The target is the calponin-homology (CH) domain of the Arabidopsis thaliana kinesin-like protein KIN-14I: ASRRYEAANWLRRMVGVVGAKDLPAEPTEEGLRLGLRSGIILCKVLNKVQPGAVSKVVESPCDAILVADGAPLSAFQYFENVRNFLVAIQEMGFPTFEASDLEQGGNASRVVNCVLAIKSYDE

The starting design is a 66-residue minibinder: SREARMAAASIRVLAVVMTGGLSERELDEYIAESRRAFVEEFGEEYRELYRDFFRFARGVWRRANQ

This is the structural model for those sequences.
């Protein structure tokens, strides 16, 4: 929990109050996964640490457009953001996680390890 | 557009793996067939995206079927 809170607080400081509105300062594991699920905070933080690390970020995912099975387009846009983040951190040599770790039941500890490694690099 | 159709097909895959009650063998067959269909419809230029997406879909299936 202490490490999870450290990761969340750093992410919130890096993106600012508006950017971090979906990420509580003391999240549960599920709260962390949900707050990061869109990939937006992760991509923005990485671009602040290393400008240009992620060239495309969908910052306004579209929940209003429904695709064939009634699911919102944002579900794919979230995946795209997270994938692009993971590609970038792998190229930079940080510990990784899998995109499904941000989904229900995912490994929040892997996500925390990744974020704290990036924090350590940036400091 | 092609990107919109690809997104729709991808989301349909996620719905299937979350709700379809697939065994692991059925999942393997579904993914193999779906990857082939993606290449045929959307082309080779997105091959790495398909690989990453189907890896993600398998992870979603695993968590839904634990």
């Amino acid at each position: 929990a202490s490490r999870r809170y450290e990761a969340a607080n750093w992410l919130r400081r890096m993106v600012g109050v508006v950017g971090a509105k979906d990420l509580p300062a003391e999240p549960t594991e599920e709260g962390l996964r949900l707050g990061l699920r869109s990939g937006i905070i992760l991509c923005k933080v990485l671009n602040k640490v290393q400008p240009g690390a992620v060239s495309k970020v969908v910052e306004s995912p579209c929940d209003a457009i429904l695709v064939a099975d009634g699911a919102p387009l944002s579900a794919f846009q979230y995946f795209e953001n997270v994938r692009n983040f993971l590609v970038a951190i792998q190229e930079m040599g940080f510990p990784t996680f899998e995109a499904s770790d941000l989904e229900q039941g995912g490994n929040a500890s892997r996500v925390v390890n990744c974020v704290l490694a990036i924090k350590s690099y940036d400091e | 557009s092609r990107e919109a159709r690809m997104a729709a097909a991808s989301i349909r895959v996620l719905a299937v793996v979350m709700t379809g009650g697939l065994s692991e063998r059925e999942l393997d067959e579904y993914i193999a067939e779906s990857r082939r269909a993606f290449v045929e419809e959307f082309g080779e230029e997105y091959r790495e995206l398909y690989r990453d997406f189907f890896r993600f879909a398998r992870g979603v299936w695993r968590r839904a079927n634990q």

At the outset, binder helix 1 lies against target Val67, Ala71 and Phe76. Binder helix 3 covers target Phe79 and Arg83 and a largely polar stretch from Glu98 to Gly106. All structures and binding outcomes here are computed, not measured. Each step mutates the parent, meaning the best design so far.

## Step 1: D52L

The predicted effect of D52L on affinity is detrimental. Binder Asp52, on helix 3, rests against target Arg83 and forms a salt bridge with it. Leucine is similar in size but uncharged, so losing that pairing is the likely cause. The variant cannot be placed reliably on the target, and Asp52 stays.

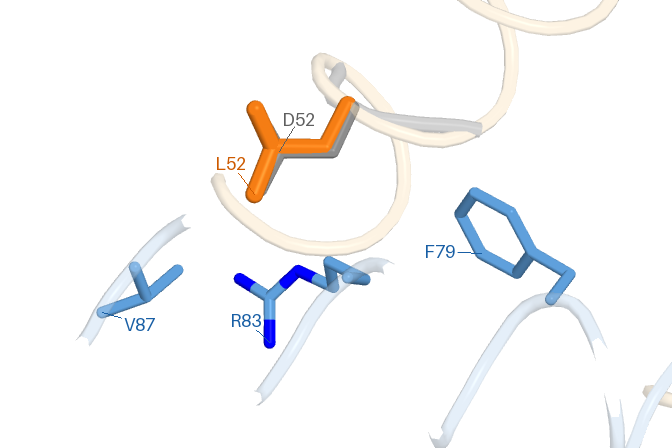
D52L laid onto the parent's pose, with the old side chain in gray, the new one in orange and target Phe79, Arg83 and Val87 in blue. The close-ups each come from a single predicted structure, whose polar contacts are dashed; the text goes by what most predictions agree on, which may be fewer bonds.

## Step 2: F56T

Once F56T is introduced, the design is expected to bind more weakly. Binder Phe56, on helix 3, sits among target Phe79, Ala99, Ser100 and Glu103, a space that threonine is probably too short to fill. No dependable binding mode emerges, and the mutation is dropped.

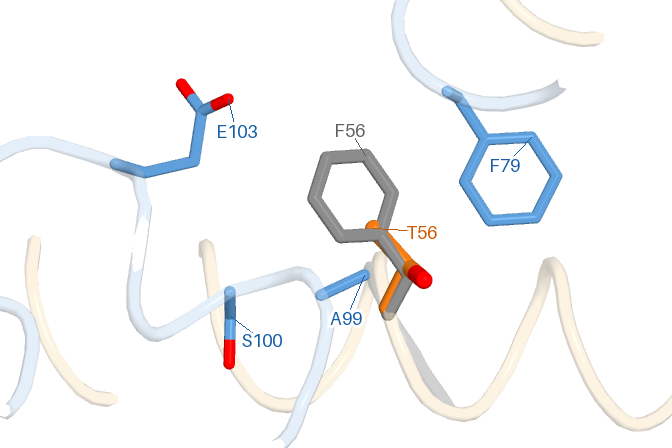
F56T laid onto the parent's pose, with target Phe79, Ala99, Ser100 and Glu103.

## Step 3: F53Y

Variant F53Y shows essentially no change in computed affinity. Binder Phe53, on helix 3, touches target Phe79. Tyrosine keeps that contact and also reaches target Phe76, but the extra contact brings no evident benefit. Either ring seems to suit this aromatic patch, and the parent keeps Phe53.

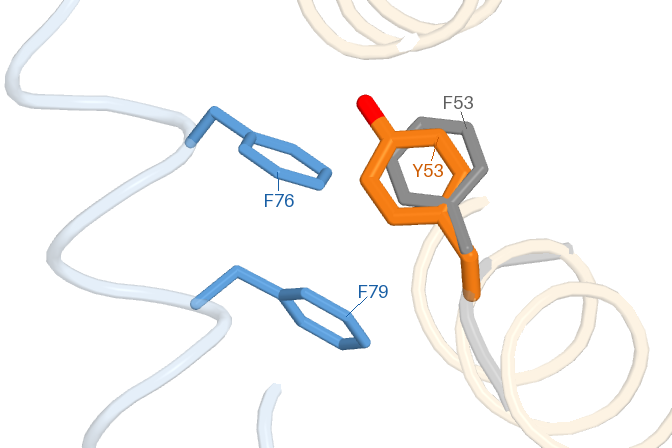
F53Y beside target Phe76 and Phe79.

## Step 4: E48D and R63H

Together, E48D and R63H are predicted to be favorable for binding. Both lie on helix 3, where binder residue 48 only grazes target Arg83 before and after. Binder His63 stays against target Gly105 and Gly106 and adds Ser100, but gives up the arginine's salt bridge to Asp101 and hydrogen bond to the Gly105 backbone. Binder Arg51 also comes near the like charge of target Arg83. These contacts do not explain the gain, and neither mutation can be credited alone. Both are carried forward.

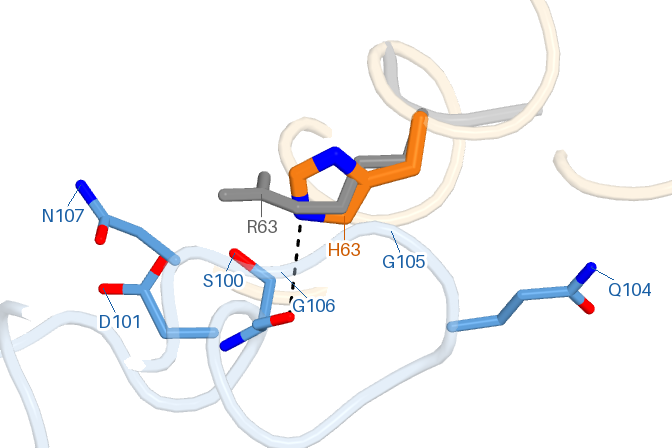
R63H with target Ser100, Asp101, Gly105, Gly106 and their neighbors.

## Step 5: F56E and V60K

F56E with V60K makes for a worse binder in the model. In the parent, binder Phe56 sits between target Phe79 and Glu103, while Val60, a helical turn away, brushes target Ser100 and Glu103. The variant docks differently. Binder Glu56 hydrogen-bonds to target Ser74 and the Ala75 backbone but lies near the negative Asp63, whose backbone accepts a hydrogen bond from binder Lys60. These polar contacts apparently cannot replace the ring's packing, though either mutation may contribute. Neither is kept.

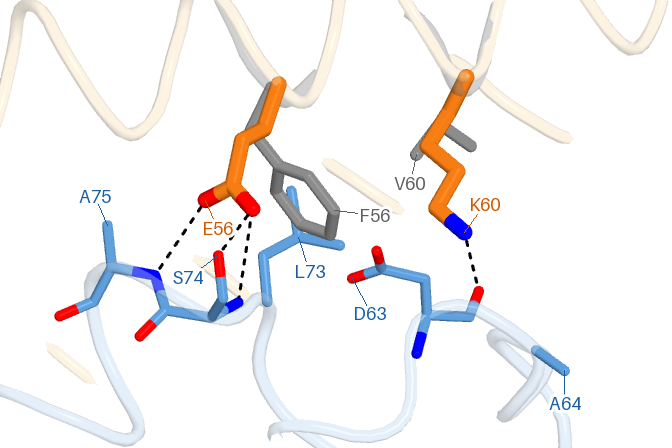
F56E and V60K with target Asp63, Leu73, Ser74 and Ala75, the parent laid onto the new pose.

## Step 6: I11V and F56Y

The expected effect of I11V and F56Y on affinity is beneficial. On helix 1, binder Ile11 only skims target Val67, Pro72 and Ala75 in this parent, whereas valine settles against Val67. Binder Tyr56 retains the packing of phenylalanine and adds a hydrogen bond to target Glu103. A ring with a polar tip plausibly suits a site that is partly hydrophobic and partly acidic, although this step does not separate the mutations. Both enter the parent.

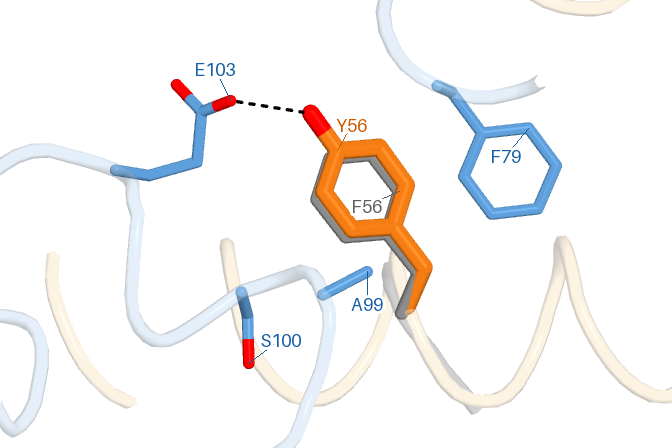
F56Y among target Phe79, Ala99, Ser100 and Glu103.

## Step 7: L49E and D52W

With L49E and D52W introduced, the design becomes a far weaker predicted binder. Binder Leu49 and Asp52, a turn apart on helix 3, both lean on target Arg83. The mutations put a charge at a hydrophobic position and a bulky ring in place of the salt-bridging acid. Either could do harm, and the variant's placement is too uncertain to tell which. The parent is unchanged.

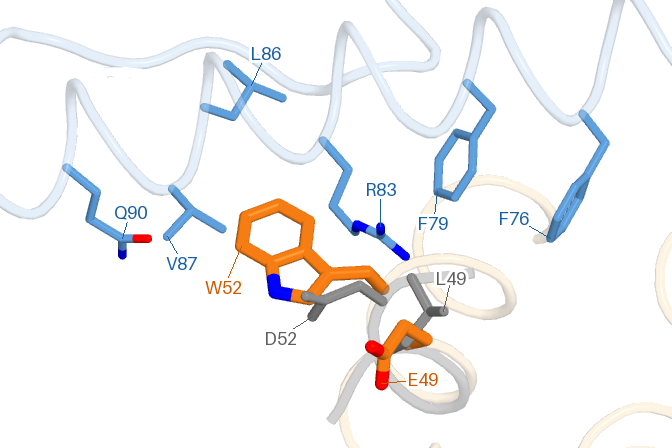
L49E and D52W with target Phe76, Phe79, Arg83, Leu86, Val87 and Gln90.

## Step 8: A7V and A8S

The variant carrying A7V and A8S shows a loss in modelled affinity. On helix 1, binder residue 7 touches target Leu73 and Phe76 as either alanine or valine. Binder Ala8 meets target Val67, but serine makes no lasting contact. A hydroxyl may be a poor match for that nonpolar spot, though crowding by the new valine cannot be excluded. Both alanines stay.

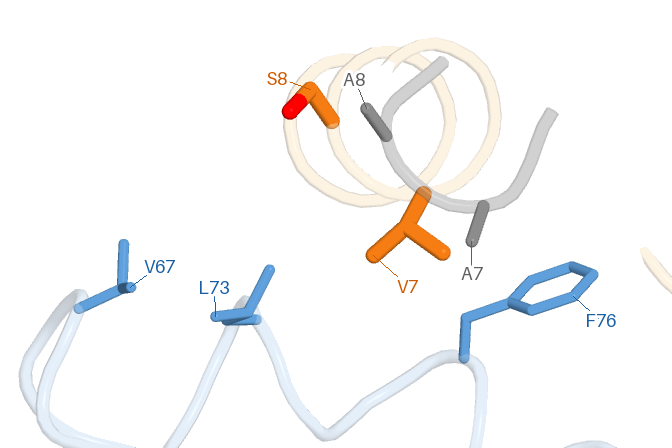
A7V and A8S near target Val67, Leu73 and Phe76.

## Step 9: Y56E

Y56E is predicted to be strongly unfavorable for binding. The binder loses its ring against target Phe79, Ala99, Ser100 and Glu103, along with the hydrogen bond to Glu103. It adopts another pose, with Glu56 touching target Leu73 and hydrogen-bonding to Ser74 and the Ala75 backbone, much as in step 5. An acid probably both underfills the original site and repels target Glu103. Tyr56 is retained.

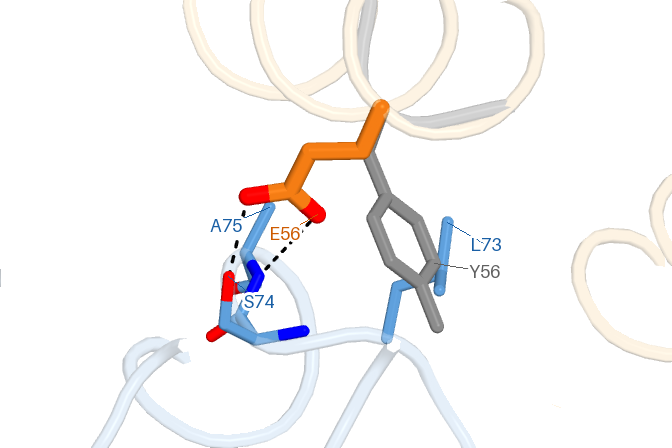
Y56E with target Leu73, Ser74 and Ala75, the parent laid onto the new pose.

## Step 10: L49E and F53Y

With L49E and F53Y introduced, computed affinity falls sharply. In the parent, binder Leu49 lies along target Arg83 and binder Phe53 meets target Phe76 and Phe79. The variant finds no convincing pose. Because F53Y alone is tolerated in the starting design, suspicion falls on L49E, which step 7 shares. Despite the nearby arginine, position 49 seems to need nonpolar surface more than an opposite charge. Both mutations are discarded.

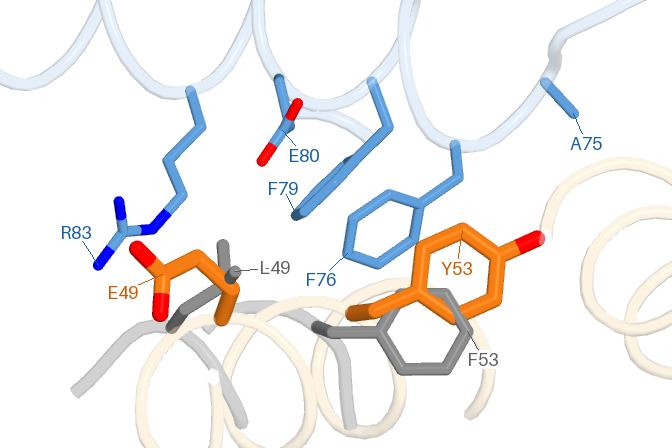
L49E and F53Y with target Ala75, Phe76, Phe79, Glu80 and Arg83.

## Step 11: D52Y and H63Q

D52Y with H63Q is expected to make for a far worse binder. Binder Asp52 pairs with target Arg83, while binder His63 touches target Ser100, Gly105 and Gly106 and here hydrogen-bonds to the Gly105 backbone. The variant has no trustworthy docking. Removal of the acid fits steps 1 and 7, but the glutamine may share responsibility. The parent stands.

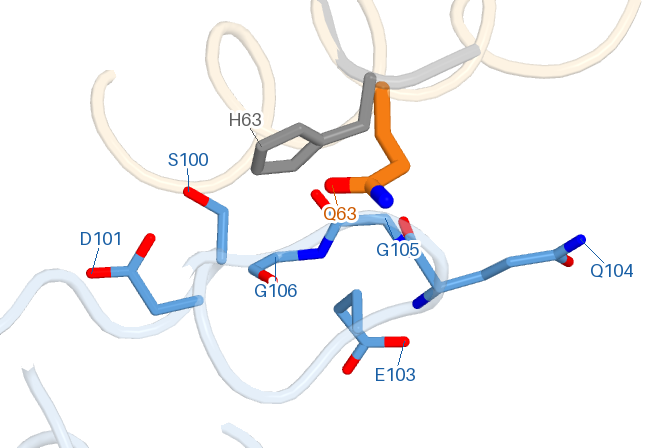
H63Q laid onto the parent's pose, with target Ser100, Asp101 and Glu103 through Gly106.

## Step 12: L49W

The modelled effect of L49W on affinity is beneficial. Where binder Leu49 reaches only target Arg83, tryptophan spans Phe76, Phe79 and Arg83. Its broad ring suits both aromatic neighbors and the flat end of an arginine, which probably accounts for the gain.

The pose also shifts. Binder Val11 leaves target Val67 for Pro72 and Leu73, and binder Leu14 gains target Pro72. Binder Phe53 loses target Phe76, and binder Arg51 no longer sits near the positive target Arg83. L49W joins the parent.

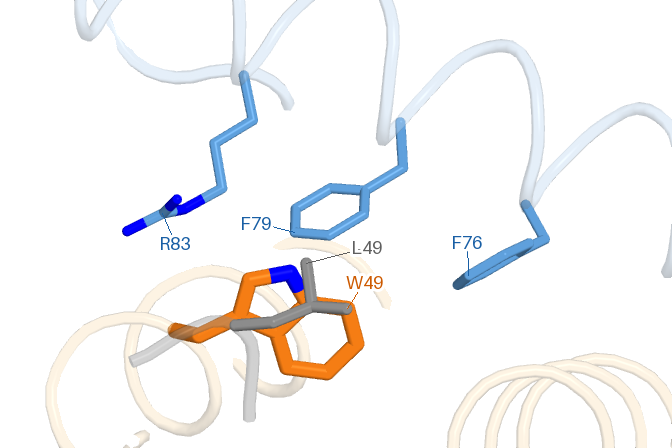
L49W against target Phe76, Phe79 and Arg83.

## Step 13: A15E and D48E

Once A15E and D48E are introduced, predicted binding is neither appreciably tighter nor weaker. Binder residue 15, on helix 1, touches target Pro72 with either side chain, and binder residue 48 still has only glancing contact with target Arg83. Both appear to be tolerant edge positions. Neither mutation is adopted.

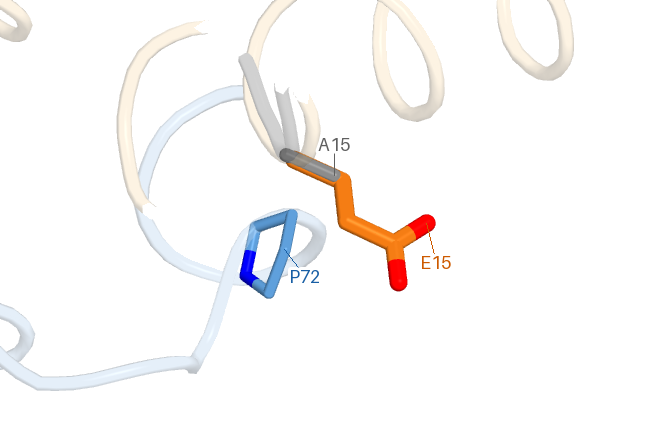
A15E beside target Pro72.

## Step 14: V11Y

Variant V11Y shows a loss in computed affinity. Binder Val11 nestles among target Pro72, Leu73 and Phe76, whereas tyrosine touches only Ala71 in a shifted pose. Helix 1 picks up other contacts, but binder Ser10 loses target Phe76 and binder Leu14 loses target Pro72 and Ala75. The ring is probably too large for the space and displaces the helix. Val11 stays.

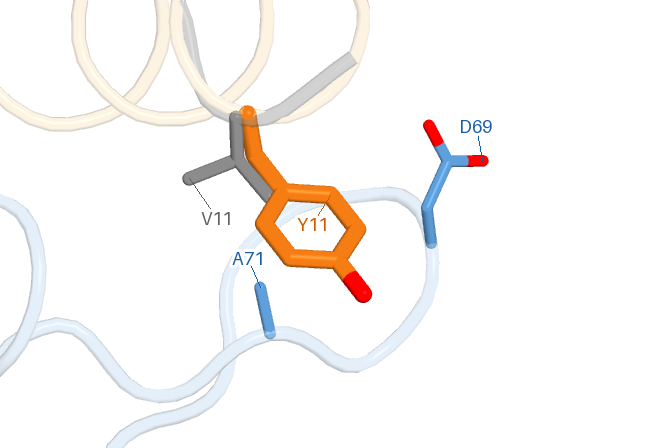
V11Y with target Asp69 and Ala71, the parent laid onto the new pose.

## Step 15: R62A

R62A is expected to be about neutral for binding. Binder residue 62, late in helix 3, has no persistent partner on the target as either arginine or alanine, so there seems little to lose. Binder Gln66 gains packing and a hydrogen bond with target Gln104, without evident benefit. The parent keeps Arg62.

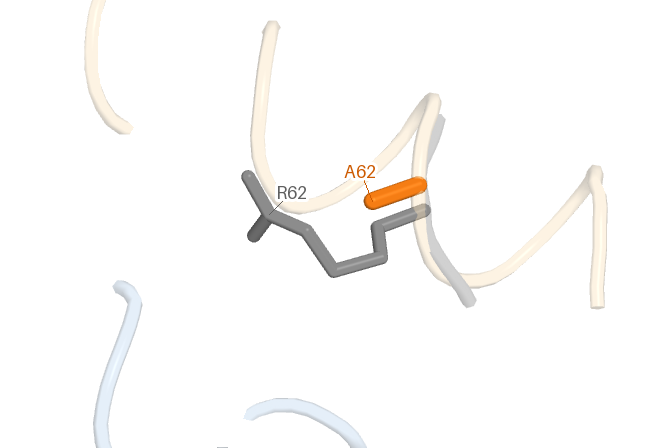
R62A, with no target residue close enough to be drawn.

## Step 16: V11I

With V11I introduced, predicted affinity holds roughly steady. Binder Ile11 meets target Pro72, Leu73 and Phe76 just as valine does, so the site appears to accept either branched side chain. This hints that F56Y drives the gain in step 6, although the pose has since shifted. Val11 remains.

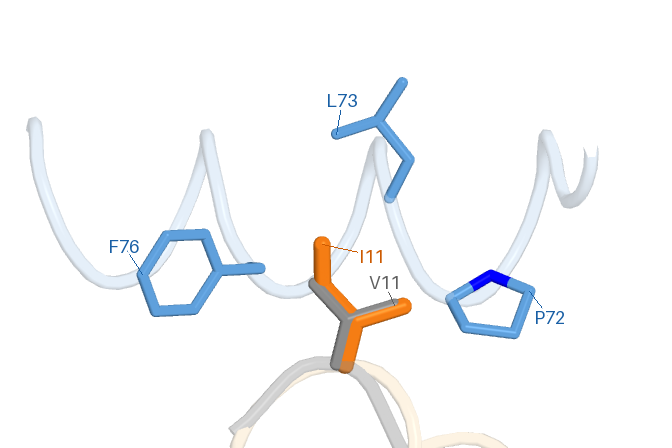
V11I among target Pro72, Leu73 and Phe76.

## Step 17: H63R

H63R makes for a better binder in the model. In this parent, binder His63 touches and hydrogen-bonds to target Gln104. The longer, positive arginine forms salt bridges with target Glu30 and Glu103, which presumably outweigh its closeness to target Arg37. Binder Val60 now also meets target Glu103, and binder Arg62 engages target Gln104.

The mutation restores the starting residue but with different partners, so an earlier choice can be worth revisiting after the pose moves. H63R is carried forward.

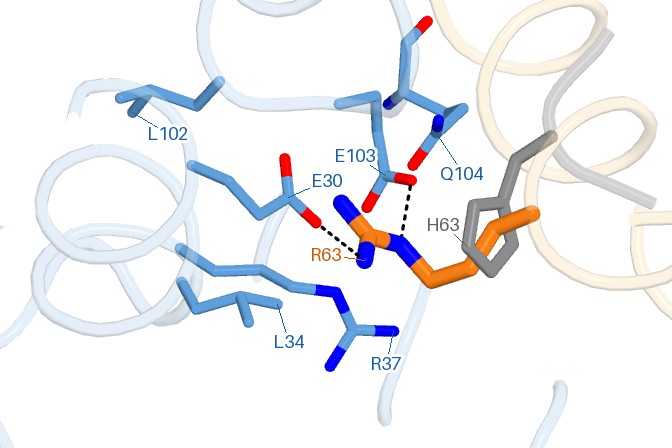
H63R with target Glu30, Leu34, Arg37, Leu102, Glu103 and Gln104.

## Step 18: R55H and R63E

The predicted effect of R55H and R63E on affinity is detrimental. On helix 3, binder residue 55 trades a salt bridge with target Glu98 for hydrogen bonds to Glu98 and Ser100. Binder Glu63 pairs with target Arg37, but forfeits the bridges to Glu30 and Glu103 and faces the latter's like charge. Binder Val60 and Arg62 also lose packing. This mostly acidic surface seems to prefer positive partners, though the two effects are not separated. Both arginines stay.

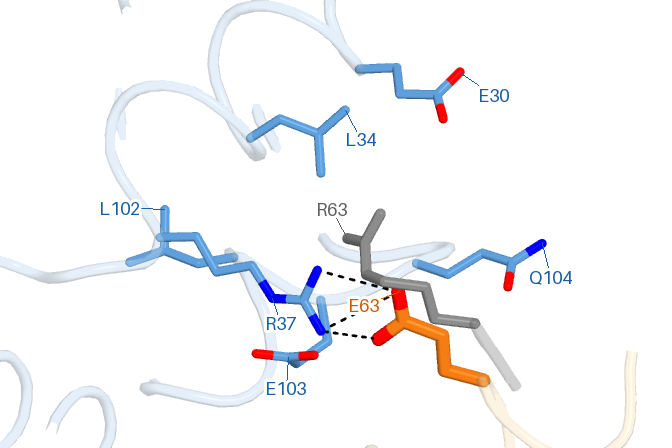
R63E with target Glu30, Leu34, Arg37, Leu102, Glu103 and Gln104.

## Step 19: A7K and R62K

Once A7K and R62K are introduced, the design is expected to bind about as tightly as the parent. Binder Lys7 still touches target Phe76, and binder Lys62 stays against target Gln104 without the backbone hydrogen bond. Elsewhere, changes may offset each other: target Glu103, for example, gains a hydrogen bond from binder Tyr56 but loses its salt bridge with binder Arg63. Neither mutation is kept.

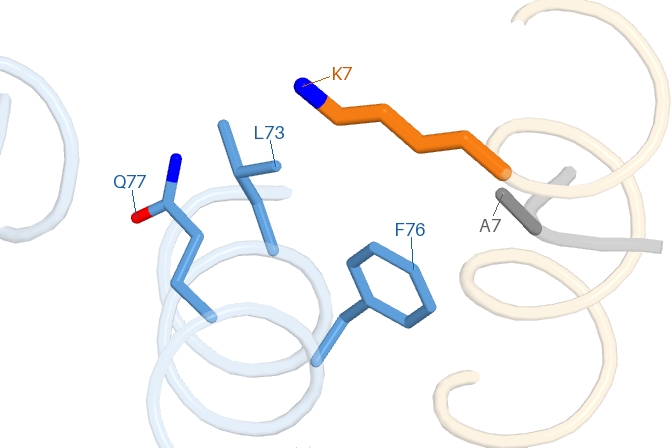
A7K near target Leu73, Phe76 and Gln77.

## The final design

The best design overall comes from step 17: SREARMAAASVRVLAVVMTGGLSERELDEYIAESRRAFVEEFGEEYRDWYRDFFRYARGVWRRANQ

It differs from the start by I11V, E48D, L49W and F56Y. It is predicted to bind far better than the starting design, and its interface is modelled with confidence.

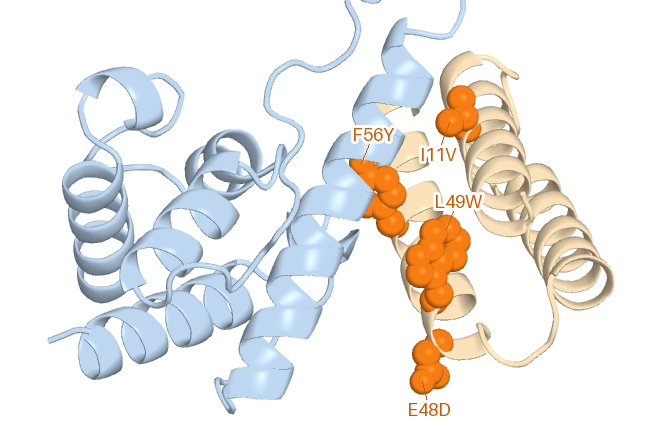
The final complex, with the target in pale blue, the binder in pale orange and the side chains that differ from the start as orange spheres.

## What this target wants

The predictions favor an aromatic core on binder helix 3: tryptophan at 49 across target Phe76, Phe79 and Arg83, phenylalanine or tyrosine at 53, and a ring at 56, probably best a tyrosine. Around that core they favor complementary charges, with binder Asp52 facing target Arg83, binder Arg55 facing target Glu98 and, in the final pose, binder Arg63 reaching target Glu30 and Glu103. On helix 1, they favor valine or isoleucine at 11 against target Pro72, Leu73 and Phe76. Binder positions 15, 48 and 62 appear tolerant of the changes tried.

The predictions argue against a small or acidic residue at binder position 56, a bulky ring at 11 and loss of the acid at 52. On the less direct evidence of paired mutations, they also disfavor an acid at 49 or 63, and possibly a polar residue at 8.